Minibinder variants against a Natrialbaceae nucleotidyl transferase domain protein

A tyrosine on a beta strand lies at the center of this binding site, with glutamates to one side and an arginine-rich helix and loop to the other. The target is a polymerase nucleotidyl transferase domain-containing protein from Natrialbaceae, and the binder is a 90-residue minibinder that meets it with two helices. All structures and outcomes here are computed predictions, so real binding may differ.

Target sequence: MRDTAPHGAAGSGPGTGGDADAADAFAERVRAEHGDAIRDLVVFGDAVRGDRDVHAEAEVLIVLEEEDEERERQLEALAETVGAEYGVVFSPYVLPADRVEKREEHPLLQRAFAEGRSYV

Starting binder sequence: LSPHGIRALQRFAEEYVRNMAVLARENDQAMENEIASLRRRGREAGLSEEEIDRRVETLEREFKEEFEEYKRSRRSTFDKRFAALAEKLA

In silico complex, binder last:
């Protein structure tokens, strides 16, 4: 039961907790708007490791149940919107589940699953 | 823009370039490894060389397309972060 809304939490607001708040907000929006189409949402990279850059980058692997170019565009736009709100720059990467399941040595997938946090 | 600011921007860009070069090498190696595995399993399963070649061609295309998409996403993000850092240091 995480609630990262800017107006709802005592002692918390946009930017408090930084990268984790942004990932929670993005995941909540994805669940609300695309939930039945998403197999997995994995945030990794700077946001998970807590890098000290001015703007954190959060790499996001989004695994769709089925290939869907329109949904991919919508997810990319949503990532930009949420990222701007939280001062984080998301790098979304959207793949259909059947392609993810075929890969044995894909470096991006290996990084995501080894380093990342699942939000689905 | 101060000398410190210029150096900070340079380091930011250098790290991006270095990281992408490493990922490109890893992607090429992973693709080579998956091709080798596909050929071995195809022969063990009795597929013709022609069918194996077609599957390798598809795998190569998918690997390259996936990495190109990844590069575009990372470049777009780099451009935004670089611009924001430059503005902050100005």
């Amino acid at each position: 039961m995480r609630d990262t809304a800017p107006h709802g939490a005592a002692g918390s607001g946009p930017g408090t907790g930084g990268d984790a708040d942004a990932a929670d907000a993005f995941a909540e929006r994805v669940r609300a708007e695309h939930g039945d189409a998403i197999r997995d949402l994995v945030v990794f990279g700077d946001a998970v490791r807590g890098d000290r850059d001015v703007h954190a980058e959060a790499e996001v692997l989004i695994v769709l149940e089925e290939e869907d170019e329109e949904r991919e565009r919508q997810l990319e736009a949503l990532a930009e919107t949420v990222g701007a709100e939280y001062g984080v720059v998301f790098s979304p990467y959207v793949l259909p589940a059947d392609r993810v399941e075929k890969r044995e040595e894909h470096p991006l997938l290996q990084r995501a699953f080894a380093e990342g946090r699942s939000y689905v | 823009l101060s000398p410190h600011g210029i150096r900070a921007l340079q380091r930011f860009a250098e790290e991006y370039v270095r990281n992408m070069a490493v990922l490109a090498r890893e992607n090429d190696q992973a693709m080579e490894n998956e091709i080798a595995s596909l050929r071995r399993r195809g022969r063990e399963a009795g597929l013709s060389e022609e069918e194996i070649d077609r599957r390798v061609e598809t795998l190569e295309r998918e690997f390259k397309e996936e990495f190109e998409e990844y590069k575009r996403s990372r470049r777009s993000t780099f451009d935004k972060r670089f611009a924001a850092l430059a503005e902050k240091l100005a």

The binder's first helix lies against target residues Arg103 to Pro107. Its second runs from target Arg99 and Arg103, across Tyr93, to Glu57 and Glu59. Each round makes one swap in the working design, the best variant so far, and is judged against it.

Round 1 tries E34K, which comes out far behind in the prediction. Binder Glu34 rests against target Arg103 and Glu104 and hydrogen bonds to the backbone of Glu104 and Glu105. The lysine variant has no reliable placement on the target. Lysine cannot accept hydrogen bonds and brings positive charge near an arginine, either of which may explain the loss.

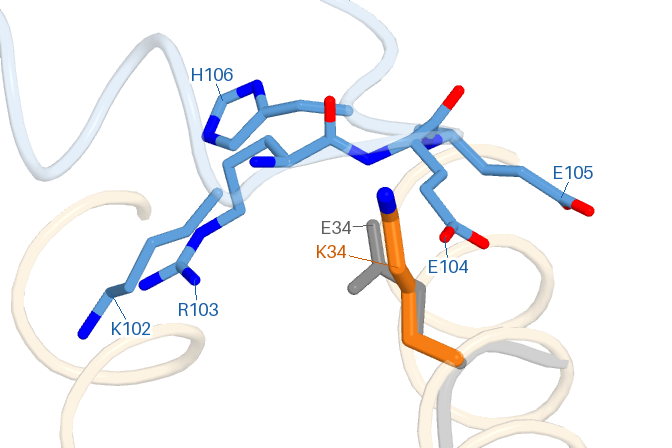
E34K overlaid on the earlier pose near target Arg103, Glu104 and Glu105, with the old side chain gray, the new one orange and target residues blue. In every panel, a dashed line is a polar contact in that particular model; some don't hold up in repeat predictions, and the text doesn't count them.

In round 2, F63Q also falls far behind. The binder's Phe63 ring lies against target Arg103 and His106, whereas glutamine leaves the binding mode uncertain. The flat faces of those two side chains probably favor an aromatic partner over a flexible amide.

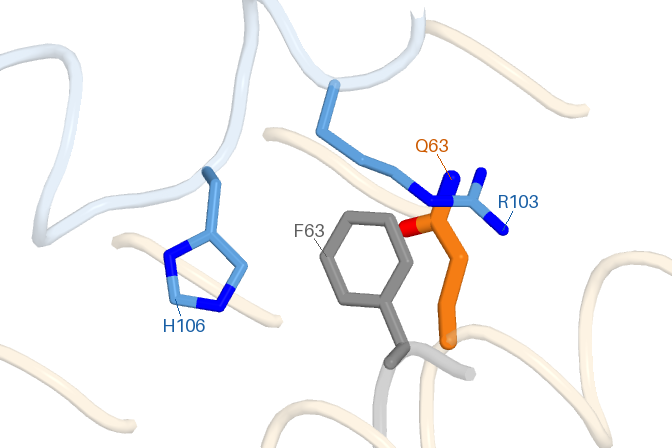
F63Q beside target Arg103 and His106.

Round 3 makes R81Y, and the prediction puts it far behind. Binder Arg81 forms a salt bridge with target Glu57, hydrogen bonds to the His55 backbone and touches Val89. No dependable complex emerges with tyrosine, whose rigid ring may fit poorly where a flexible chain lay.

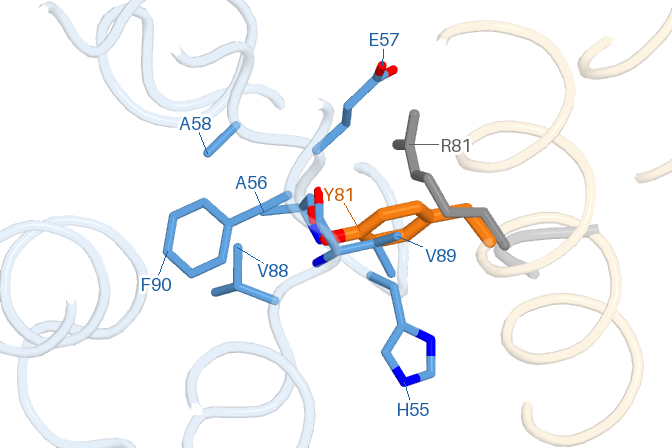
R81Y overlaid on the earlier pose, with target His55, Glu57 and Val89.

Y70M, in round 4, trails by a wide margin. Binder Tyr70 sits against target Tyr93 and Leu108 while hydrogen bonding to Glu59. The methionine variant cannot be placed with confidence. It gives up both ring and hydroxyl, so their separate contributions are unknown.

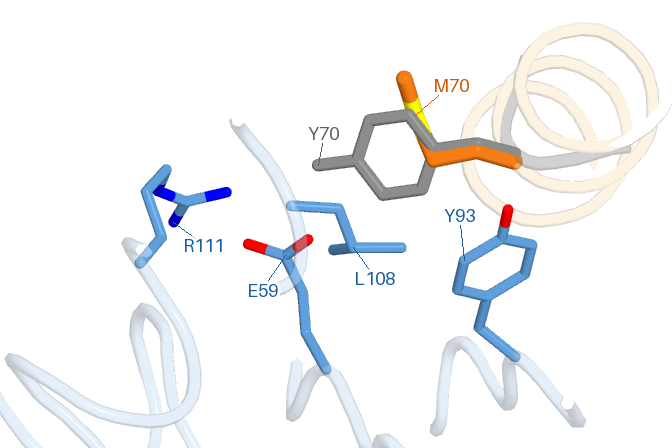
Y70M on the earlier pose, among target Glu59, Tyr93 and Leu108.

With A30K, round 5 comes out far behind as well. Binder Ala30 tucks against target Glu105 and Pro107, and with lysine the binder finds no clear position. There may be too little room for a long side chain where the helix meets this loop.

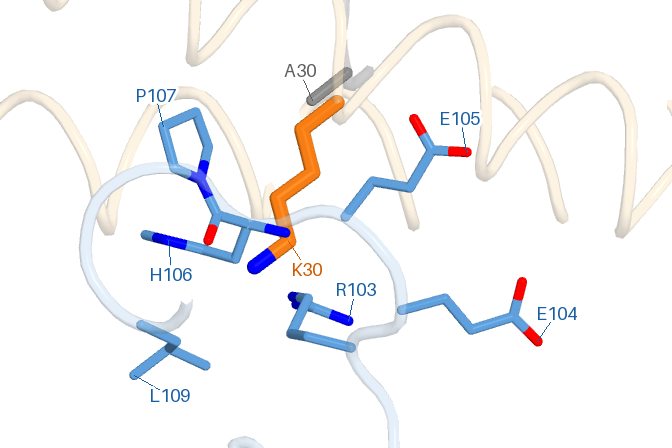
A30K superimposed on the earlier pose, facing target Glu105, His106 and Pro107.

Round 6 tests E26K, which comes out behind in the prediction, leaving the starting sequence as the working design. Binder Glu26 touches only target Pro107, and the lysine variant's placement is uncertain. That contact alone does not explain the result.

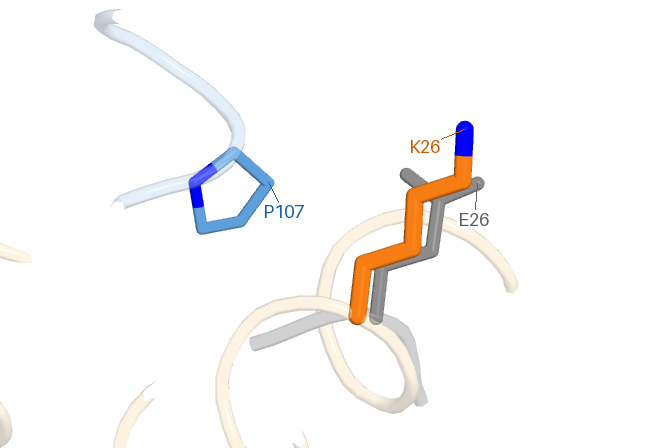
E26K next to target Pro107.

Round 7 tries E66D, which comes out ahead and enters the working design. Binder Glu66 forms salt bridges with target Arg99 and Arg103 and a hydrogen bond with His106. Asp66 keeps the bridge to target Arg99, the packing against Leu95 and Arg99, and a backbone hydrogen bond to Tyr93, but lacks the Arg103 and His106 links in this model. The shorter acid may fit with less strain, though the contacts show no obvious gain.

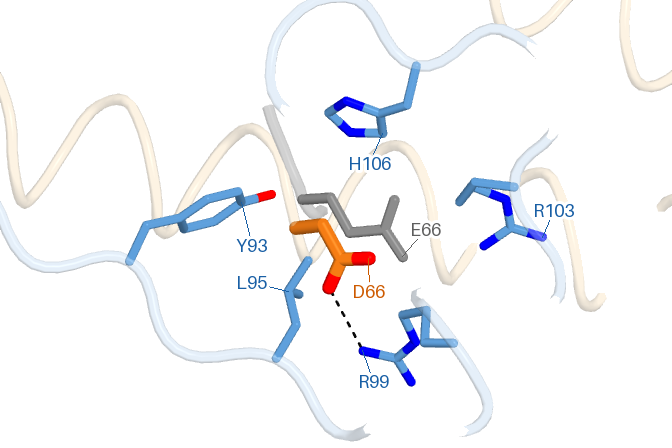
E66D with target Tyr93, Leu95, Arg99, Arg103 and His106.

In round 8, D66N lands far behind. Asparagine is about the size of the binder's Asp66 but cannot form its salt bridge with target Arg99, and no trustworthy pose results. Since both acids support a defined complex, negative charge appears to be what this position needs.

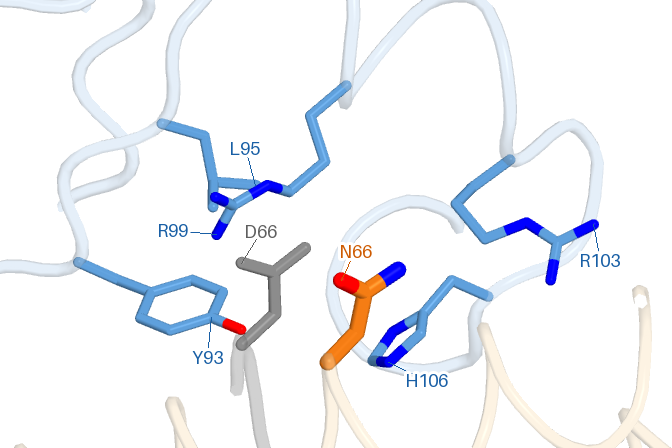
D66N near target Leu95, Arg99 and Arg103.

Round 9 makes F63Y, and the prediction places it ahead, so it is kept. Binder Tyr63 still lies against target Arg103, though here it no longer touches His106. That histidine instead gains a hydrogen bond from binder Asn27 and contact with binder Ala30. Meanwhile binder Ala30, Asn33 and Glu34 lose contacts with target Pro107, Glu105 and Arg103, respectively. The benefit may come from retaining a ring while the first helix resettles.

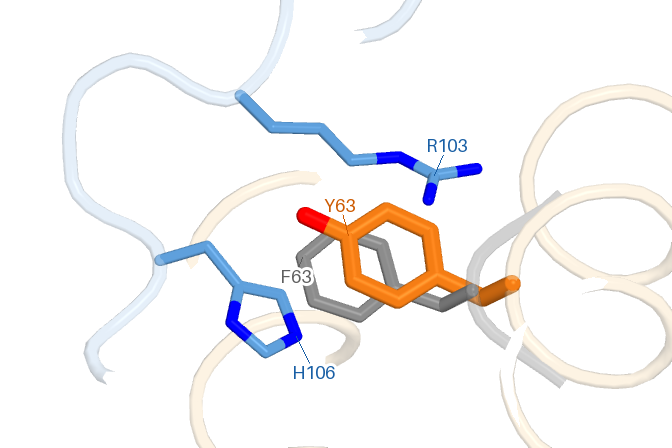
F63Y alongside target Arg103 and His106.

R81M, in round 10, comes out about level and is not carried forward. Methionine still leans on target Glu57 but loses the salt bridge and the bond to the target's His55 backbone. Set beside the tyrosine result, this suggests that a flexible shape matters more than charge at binder position 81.

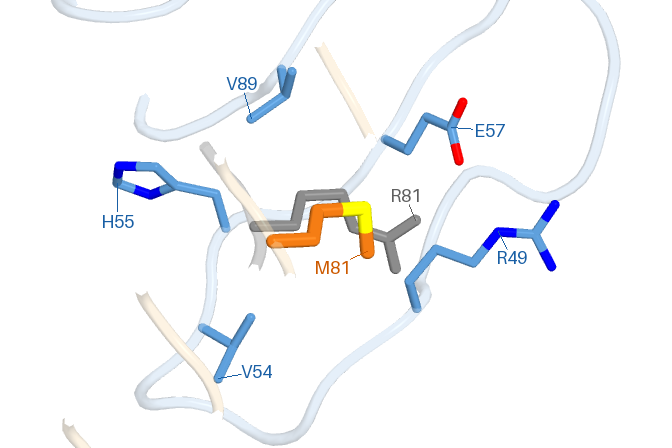
R81M with target His55, Glu57 and Val89.

Round 11 brings T77L, which finishes far behind in the prediction. Binder Thr77 fits against target Glu57 and Val89 and hydrogen bonds to Ser91 and the Phe90 backbone. Leucine yields no reliable complex. From this swap alone, either the added bulk or the missing hydroxyl could be responsible.

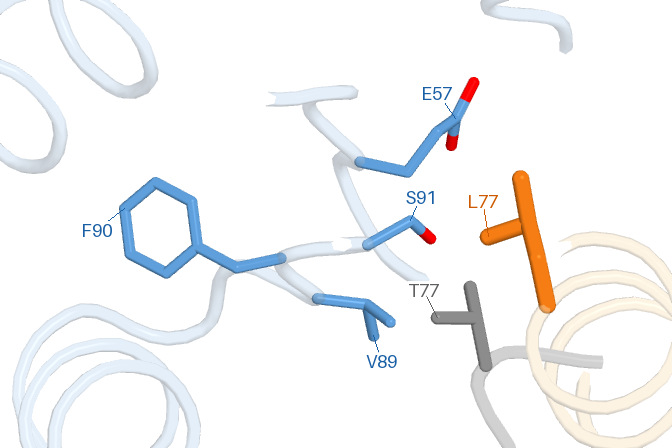
T77L among target Glu57, Val89, Phe90 and Ser91.

In round 12, R74P drops far behind. Binder Arg74 pairs with both Glu57 and Glu59 of the target, while the proline variant has no settled position. Proline removes the charge and also tends to disrupt a helix, so the damage could come from either.

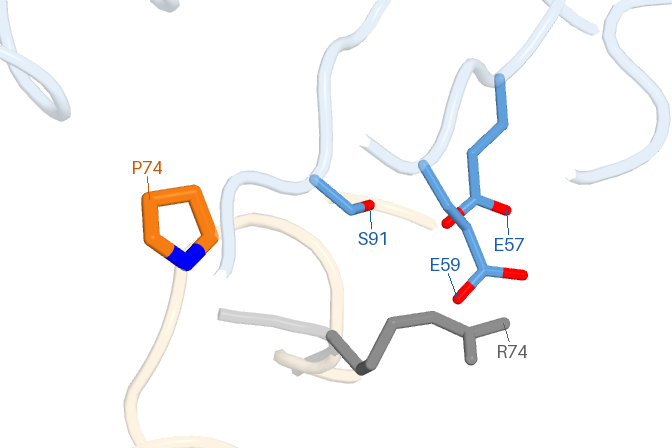
R74P overlaid on the earlier pose, with target Glu57, Glu59 and Ser91.

Round 13 tests E69K, which comes out ahead and joins the working design. Binder Glu69 sits close to two like charges, target Glu72 and Glu76. Lys69 instead forms a salt bridge with target Glu72, lies against Tyr93 and hydrogen bonds to the Val94 backbone. Binder Arg74 also gains packing against target Glu59. Turning repulsion into attraction is the likely reason for the improvement.

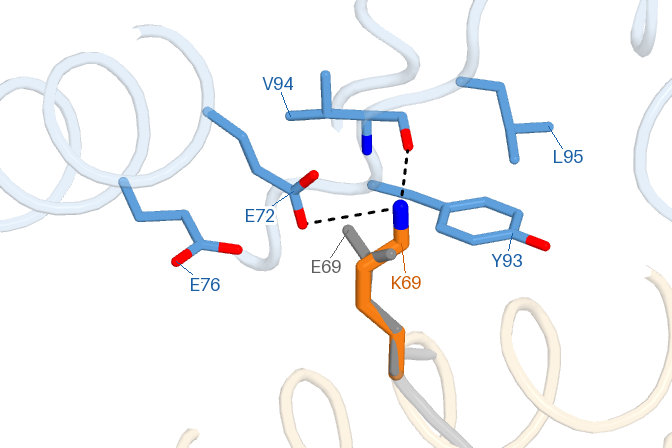
E69K near target Glu72, Glu76, Tyr93 and Val94.

With T77A, round 14 moves ahead in the prediction, and the swap is retained. Binder Ala77 touches only target Glu57, giving up threonine's contact with Val89 and hydrogen bond to Ser91. Binder Lys80 and Arg81 now reach target Val89, although Arg81 leaves target Val54 and binder Glu62 loses its salt bridge with target Lys102. The hydroxyl is evidently dispensable, which points to bulk as leucine's problem. A small residue may let the helix sit more snugly on the strands.

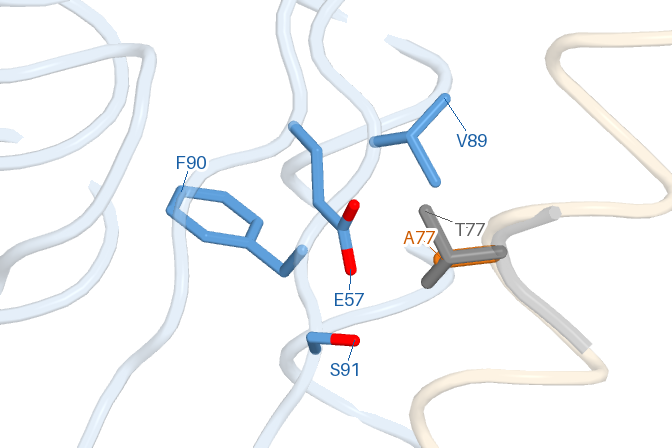
T77A facing target Glu57, Val89 and Ser91.

Round 15 tries E62Q and ends roughly even, so binder Glu62 stays. Glutamate and glutamine both rest against target Arg99 without a salt bridge, suggesting that charge adds little at this position.

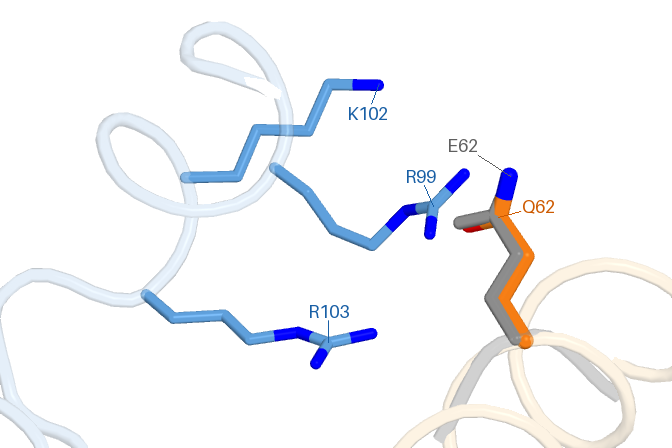
E62Q beside target Arg99, Lys102 and Arg103.

R81K, in round 16, comes out neither ahead nor behind, and arginine remains. Lysine preserves the salt bridge and packing with target Glu57 but loses the His55 and Val89 contacts, while binder Phe12 picks up target Val54. As with methionine, a long, flexible chain seems to suffice.

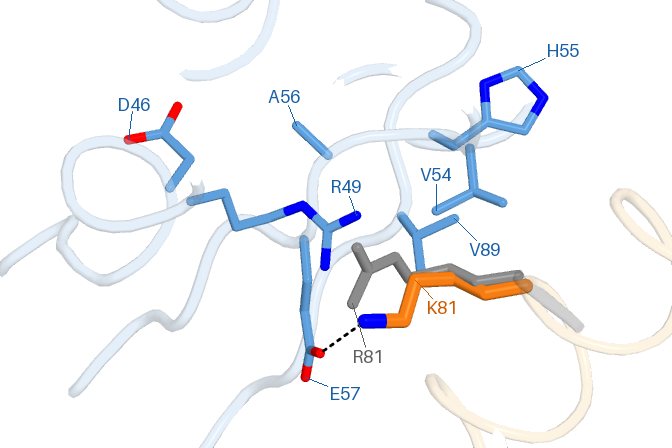
R81K with target Val54, His55, Glu57 and Val89.

Round 17 makes E26Q, which is about level in the prediction and is not adopted. Binder Gln26 touches target Pro107 just as glutamate does. Elsewhere, binder Asn27 gains packing with target His106 and binder Glu62 regains its bridge to target Lys102, with no net benefit. Position 26 apparently needs no acid, so lysine's setback may reflect its positive charge or length.

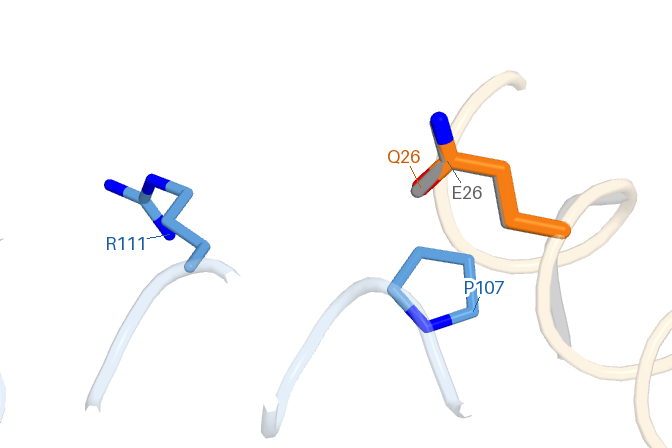
E26Q near target Pro107 and Arg111.

In round 18, A77R comes out far behind. Binder Arg77 makes more contacts than alanine, adding a salt bridge with target Glu57 and packing against Val89 and Ser91. Its neighbors lose out, however: binder Arg81 gives up its bond to the target His55 backbone and its packing with Glu57, and binder Arg74 its packing with target Glu59. As with leucine, a large side chain probably crowds this part of the interface.

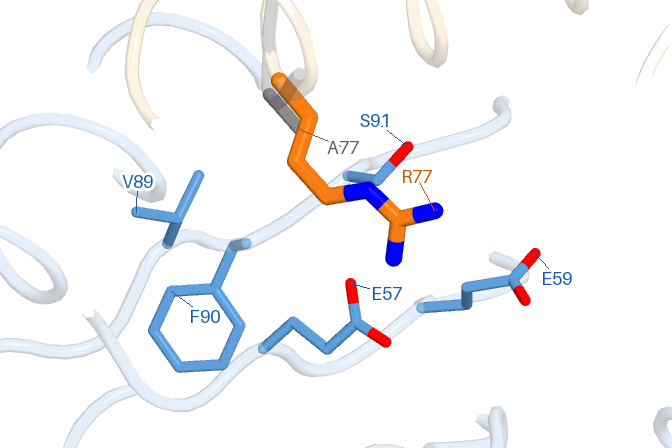
A77R among target Glu57, Glu59, Val89 and Ser91.

The best design overall is the one from round 14, carrying F63Y+E66D+E69K+T77A. It comes out far ahead of the start in the prediction, with a confidently modelled interface. In that model binder Tyr63 touches both target Arg103 and His106, and binder Asp66 forms salt bridges with both target Arg99 and Arg103.

Final binder sequence: LSPHGIRALQRFAEEYVRNMAVLARENDQAMENEIASLRRRGREAGLSEEEIDRRVETLEREYKEDFEKYKRSRRSAFDKRFAALAEKLA

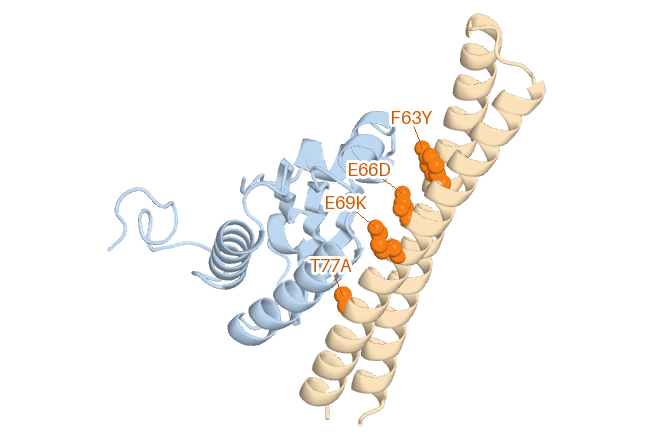
The whole final complex, with the target pale blue, the binder pale orange and side chains that differ from the start as orange spheres.

Against this target, the predictions favor a binder whose second helix matches the changing charge along the site. That means an acid at binder position 66, preferably aspartate, facing target Arg99 and Arg103, and a lysine at 69 facing target Glu72. Arginine at binder position 74 suits target Glu57 and Glu59, although proline is the only alternative tried. Aromatic rings are favored among these charges, with binder Tyr63 against target Arg103 and His106, and binder Tyr70 against target Tyr93 and Leu108. On the binder's first helix, Glu34 is preferred to lysine for meeting the backbone of the target loop.

The predictions also favor alanine at binder positions 30 and 77, where space appears tight, and a long, flexible side chain at 81, where arginine, lysine and methionine fare alike. Binder positions 26 and 62 accept either glutamate or glutamine. The changes to avoid are bulk at 30 or 77, lysine at 26 or 34, loss of the charge at 66, an acid at 69, loss of the ring at 63 or 70, proline at 74 and tyrosine at 81.